# Nanobody variants against CoA pyrophosphatase

The target is CoA pyrophosphatase from a Planctomycetota bacterium.

Target sequence: MSLPQPDELAARLRAHRAPEAHAPPARRSAVAAVLRTVDEGPEVLLMTRAQHAADPWSGQVSLPGGRRDPGDADLLATAIRETREEAGLDLGVEAELLCRLASVGARARGRVIDMDVTPFVFQVGEVSPAPGPEASELFWLPLARVATGEFDSEYRYERDGLVHRMPCWRFERRVIWGLTYGMLKGLLEVVLTSPRS

Starting nanobody, numbered sequentially: EVQLVESGGGLVQPGGSLRLSCAASDYSISRYFMGWYRQAPGKGREFVAAIDDRDETDYADSVKGRFTISRDNSKNTVYLQMNSLRAEDTAVYYCAAVNYWTFGLIYWGQGTQVTVSS

Computed backbone of the complex, before any changes:
């Protein structure tokens, strides 16, 4: 599939209105989907989490973000604060907020984690992100190539003796799956949906 | 490889108390949400209590006021203090470690038996 031209893509994001959560959980997080436009189309900033010995989940790919702190006025403030800490970008100054996307979360039975993650989409111009202590690297994912299906793959993992197959993108040496994959799929759905009159 | 080892289970009379411990190896528990689940014979695993990386706690309604989850990061250990035990609390108790950024995947301990009977 082909993404719309940059101006139309931004217009679709600016017009997007995500539904409000009915009864948000006590634990809330926010992430930033930071977009830049290059000659090949839009790219989104991702980070590889820092490696820690004996942690099989370290090194995972995520959007910049984290949990709301008591000092954050709202979830947007959370996304801005976490992005400054993790990627060295001041989104309050260097970016235009385009929209909020629908929150995602695990409200599964069992309730070990009851948390929503809310993505906010920002547009930046020329920026020089730099990884903070919790990131081993930052990179840009080319969304036009994602939309063609070029990176479509499967991620397999075992849990409780069962093998699970999850959709993912494989880009260079990285696997984008799970919550990050789902939130970016949601972003792509917004920009690929043509408004009709 | 993450290993969680539970201890402190046993036989106790109704109204009694037990303290369960869960020691983690090769991991700092401060990076995870830690929790306790239990499984009675013929039933699925059910949530009991959780403590997150900021020491905020959650409890199943059936144990609120009787059970307290806590942790000691210096000992890399999570505890479950169980007071006013009832026959319905009889189960195998499992420690769990969860990282929500990696999609809620759960590491389980091997379990410790708690039996409440007269």

All structures and outcomes described here are computed; none has been measured.

## E56Y + T102E

E56Y + T102E ranks worse than the starting design. The changes remove binder E56's salt bridge to target R67 and put a charge where T102 lay against target W57 and Q60. Either could be costly, but no reliable structure emerges to distinguish them.

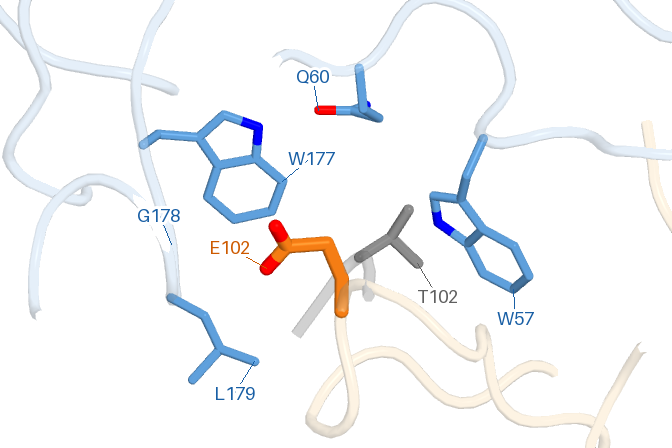
T102E, with the old side chain gray, the new one orange, and target residues including W57, Q60 and W177 blue. These views use one predicted model apiece and draw its polar contacts as dashes; only those that persist from model to model count as bonds in the text.

## Y27L + R54Y + F103T

Computed binding goes down with Y27L + R54Y + F103T. Originally, binder Y27 touches target A54 and P56, R54 pairs with target D69, and F103 meets target L179. The variant cannot be placed confidently, so the cause is unresolved.

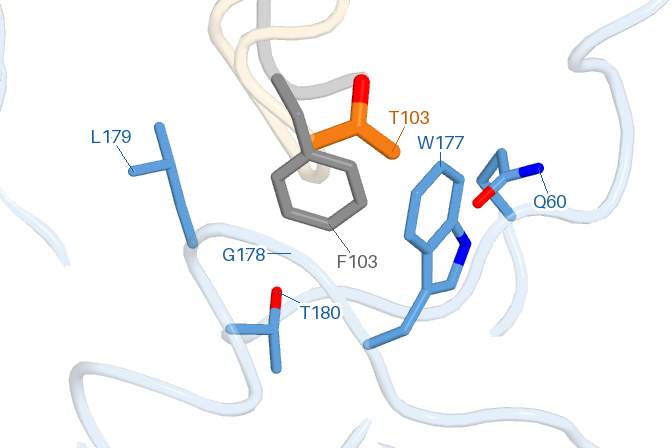
F103T beside target W177, G178 and L179.

## V98A + Y100I + F103D

V98A + Y100I + F103D is predicted to stabilize the complex and is carried forward. In the binder's CDR3, A98 keeps target I113 but releases V112, while I100 keeps target M115 and trades R67 for A106. Binder residue 103 moves from target L179 to W177 and G178. Smaller side chains may help the loop settle, although no single change can be credited.

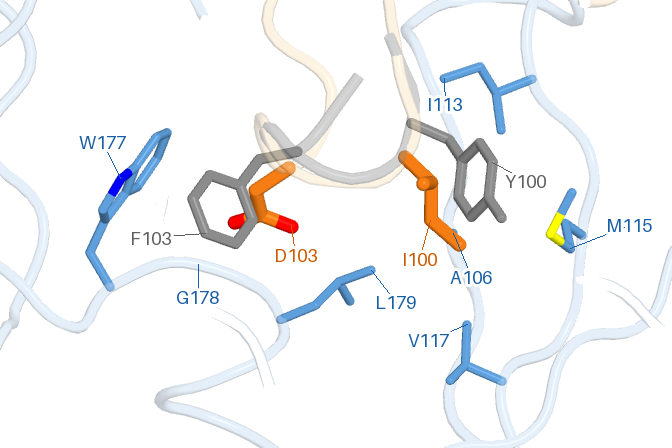
Y100I and F103D with target A106, M115, W177 and G178.

## I100Y + D103S + I106E

I100Y + D103S + I106E leaves computed binding about level and is not kept. Binder Y100 adds target R67 and I113, and E106 forms a salt bridge with target R109 but leaves V112. Binder S103 only grazes target W177 and G178. Gains and losses may cancel, particularly as a new ion pair must pay for shedding water.

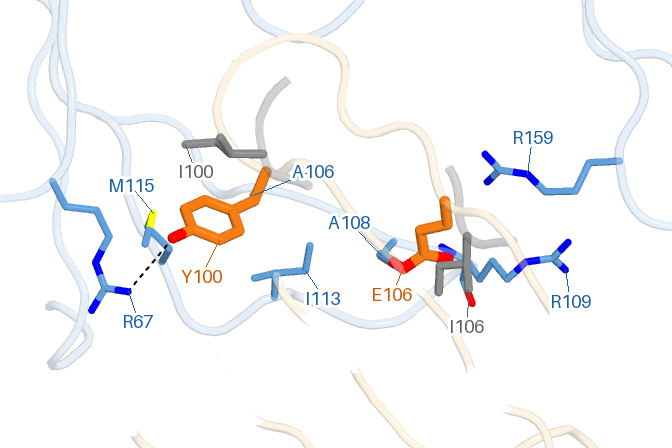
I100Y and I106E with target R67, R109, I113 and M115.

## N99Y + I100V + D103G

N99Y + I100V + D103G ranks better and becomes the best design so far. Binder Y99 rests on target W57, which asparagine scarcely reached, and V100 preserves the contacts with target A106 and M115. Binder G103 and W101 gain backbone hydrogen bonds to target R107 and L179, respectively. Glycine's flexibility may permit this close approach of the main chains.

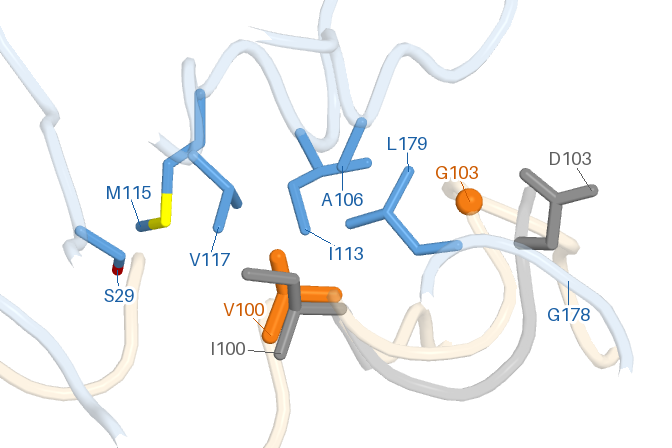
I100V and D103G near target A106, M115, G178 and L179.

## T102L + G103F + Y107T

T102L + G103F + Y107T is predicted to destabilize the complex. Binder F103 touches target A106 and L179 but forfeits the backbone bond to target R107. Binder L102 exchanges target W177 for Q60, and T107 loses tyrosine's contacts with target P56, W57 and R159. The new packing apparently fails to repay these losses.

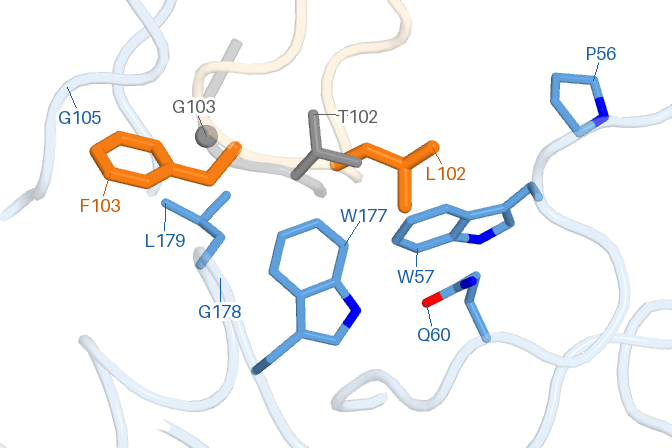
G103F and T102L among target W57, Q60, W177 and L179.

## D52E + D53A

With D52E + D53A, computed binding goes down sharply. In the best design so far, both CDR2 aspartates form salt bridges with target R67, and D52 also engages target R27. Lengthening one acid and removing the other plausibly disrupts this network, though the variant yields no dependable pose.

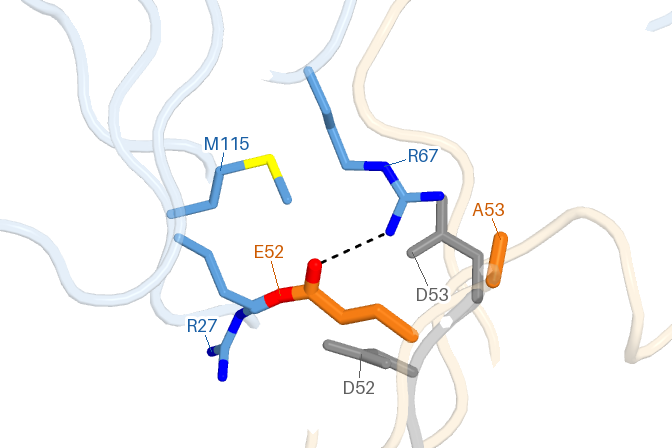
D52E and D53A with target R27, R67 and M115.

## R31K + Y107V

Computed binding goes up with R31K + Y107V, and both changes are kept. Binder K31 only brushes target E134, where arginine made a salt bridge. Binder V107 stays on target P56 and W57 but loses R159. These contacts do not explain the gain.

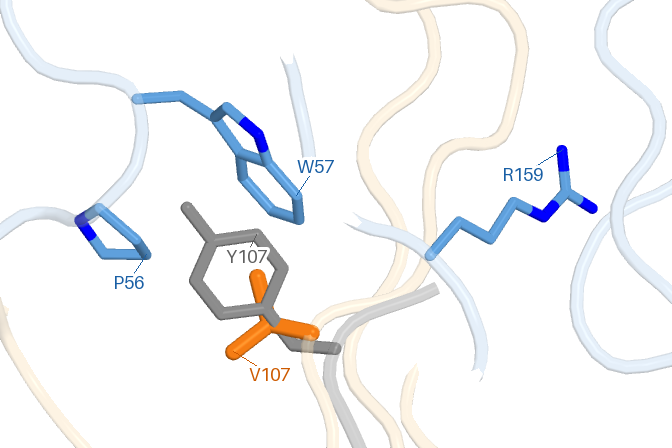
Y107V beside target P56, W57 and R159.

## M34A + T102N

M34A + T102N ranks far worse. Binder N102 retains target W177 but loses W57, and the backbone bonds to target R107 and L179 disappear. Threonine's branched side chain may help shape the loop. However, binder M34 hardly contacts the target and usually faces a nanobody's core, so truncating it could also matter.

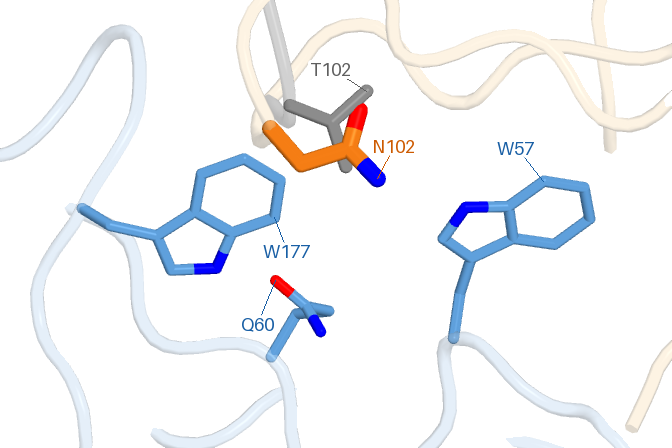
T102N with target W57, Q60 and W177.

## Y27M + F33Y + W101Y

Y27M + F33Y + W101Y is predicted to destabilize the complex strongly, and its binding mode is uncertain. Beforehand, binder Y27 lies along target A54 to P56, F33 covers target R27, V112, I113 and M115, and W101 reaches target V31, R49, S62 and V117. An added hydroxyl at 33 or a smaller ring at 101 may fit poorly, but the effects cannot be separated.

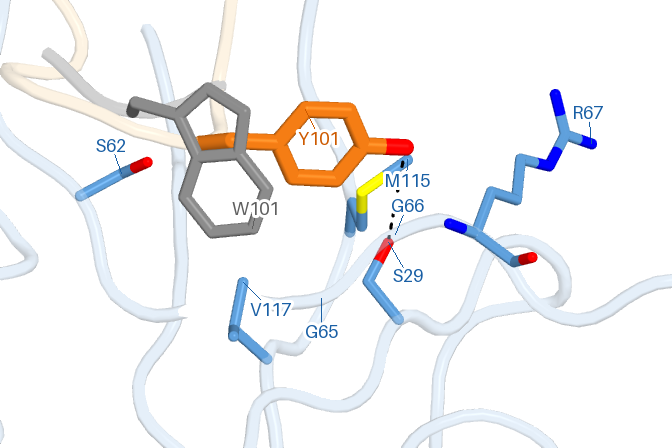
W101Y among target S62, G65, G66 and V117.

## D26P + D58Y + Y99L

Computed binding goes down steeply for D26P + D58Y + Y99L. The binder gives up D58's salt bridge to target R111 and Y99's ring against target W57 and Q60, while proline may constrain CDR1 near target A54. Without a trustworthy pose, each remains only a possible cause.

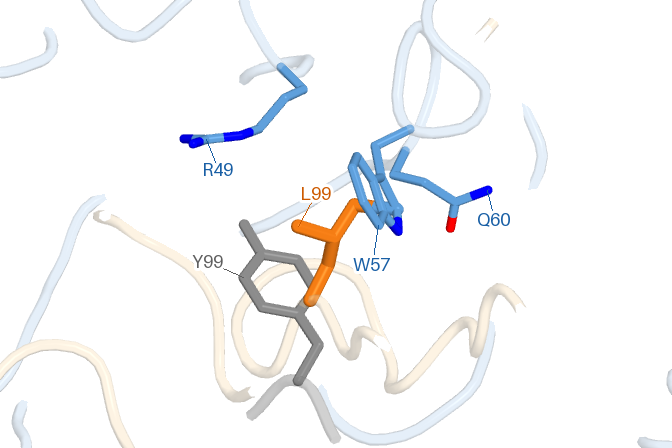
Y99L near target R49, W57 and Q60.

## Y32I + G103F

The Y32I + G103F variant ranks worse. Binder I32 still touches target W57 but lacks the hydroxyl that bonded to target D55. Binder F103 lies against target R107 and A108, again without glycine's backbone bond. This recurring loss suggests, without proving, that bulk at 103 is unfavorable.

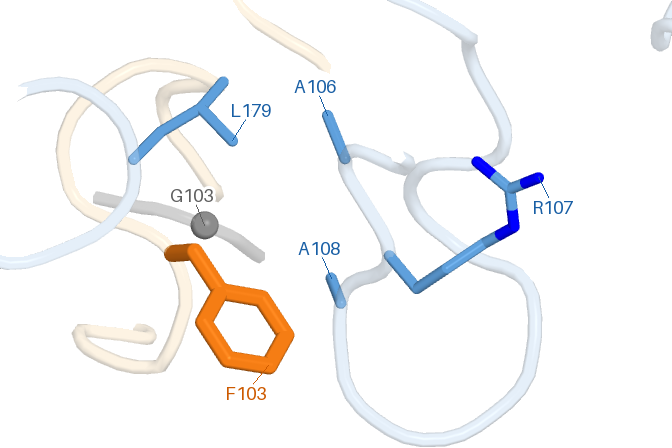
G103F beside target A106, R107, A108 and L179.

## Y27S

Y27S alone is predicted to stabilize the complex and is retained. Binder Y27 rested on target A54, D55 and P56, whereas serine only skims target D55 and S58. Binder Y32 also loses its hydrogen bond to target D55. Lost contacts do not account for the improvement; relief of crowding is one possibility.

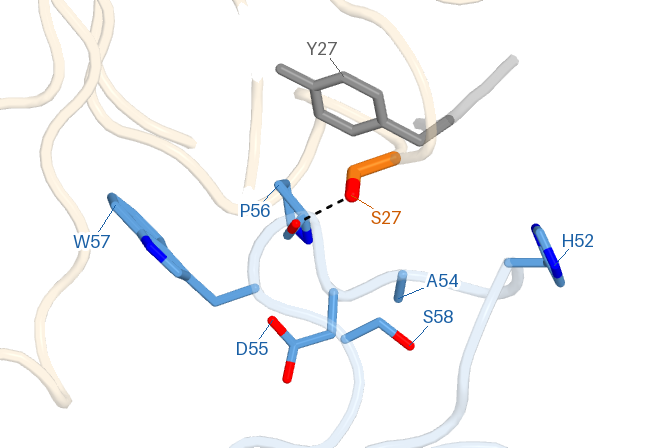
Y27S with target A54, D55, P56 and S58.

## D53E

D53E ranks about the same and is not adopted. Either acid at this binder position forms a salt bridge with target R67, suggesting that the flexible arginine accommodates the extra methylene.

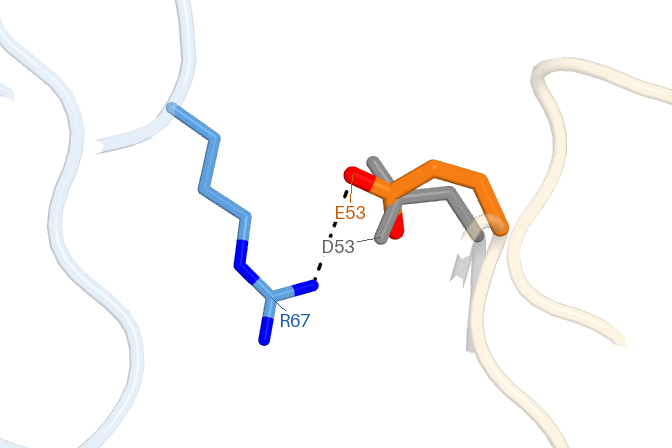
D53E beside target R67.

## V100G

V100G makes computed binding go down markedly. Binder V100 sat against target A106 and M115, while glycine scarcely reaches the latter. The pose shifts, and binder D58 and Y59 lose their bonds to target R111. A nonpolar side chain here appears to help position the whole nanobody.

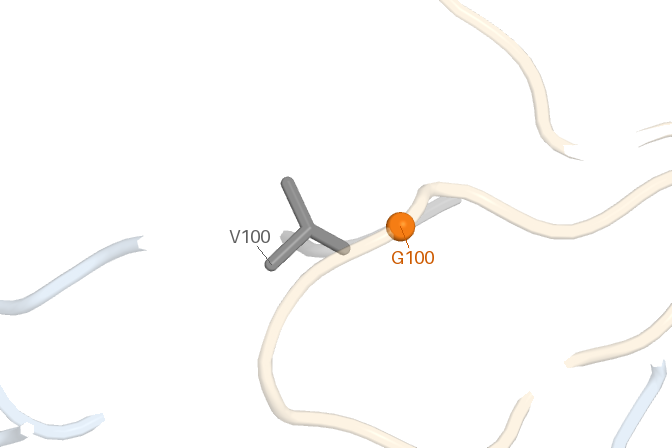
V100G, with the old binder laid onto the new pose.

## Y99N

The reversion Y99N ranks worse. Binder residue 99 loses its packing against target W57 and Q60 and merely grazes target I113. This isolates a contribution from tyrosine, probably through the broad surface its ring offers the target tryptophan.

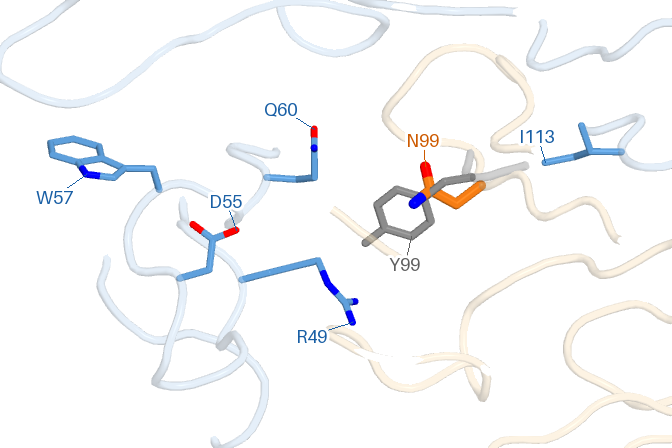
Y99N with target W57, Q60 and I113.

## F33L

F33L is predicted to destabilize the complex greatly. Of phenylalanine's target partners R27, V112, I113 and M115, leucine keeps only I113. Binder E56 and D58 also lose salt bridges to target R27 and R111, respectively. Hydrophobicity alone seems insufficient: the flat ring probably spans this patch and helps align CDR2.

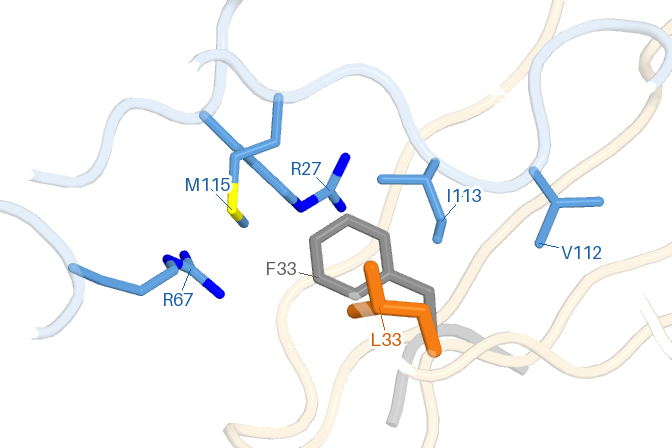
F33L among target R27, V112, I113 and M115.

## Y27S + R31K + V98A + N99Y + Y100V + F103G + Y107V

The best design overall combines these changes and ranks far better than the start, with moderate confidence in its predicted interface.

Final sequence: EVQLVESGGGLVQPGGSLRLSCAASDSSISKYFMGWYRQAPGKGREFVAAIDDRDETDYADSVKGRFTISRDNSKNTVYLQMNSLRAEDTAVYYCAAAYVWTGGLIVWGQGTQVTVSS

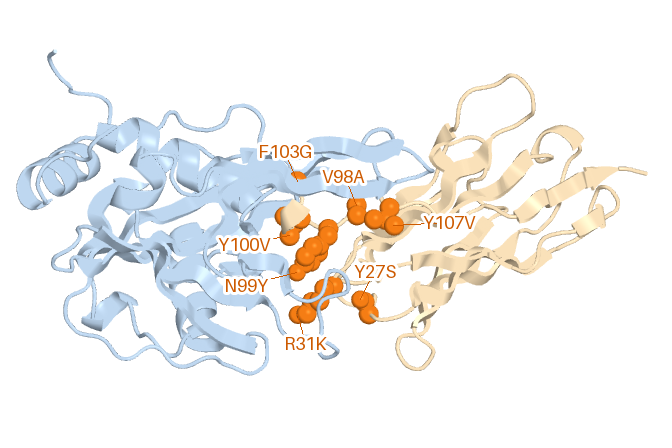
The final complex, with the target pale blue, the binder pale orange and side chains that differ from the start as orange spheres.

The predictions favor a binder with well-fitted nonpolar contacts. Single changes give the clearest evidence: phenylalanine at 33 over target V112, I113 and M115, a compact nonpolar residue such as valine at 100 against target A106 and M115, and tyrosine at 99 on target W57.

Combined changes suggest, less firmly, keeping binder W101, T102 and G103, a segment that hydrogen-bonds to the target backbone at L179 and R107. They also support acids at binder 52, 53, 56 and 58 facing target R27, R67 and R111, with either acid tolerated at 53. More contact is not always favored, since serine outranks tyrosine at binder 27.

In the binder, the predictions argue against leucine at 33, asparagine at 99 and glycine at 100, and more tentatively against bulk at 103 or removing the CDR2 acids.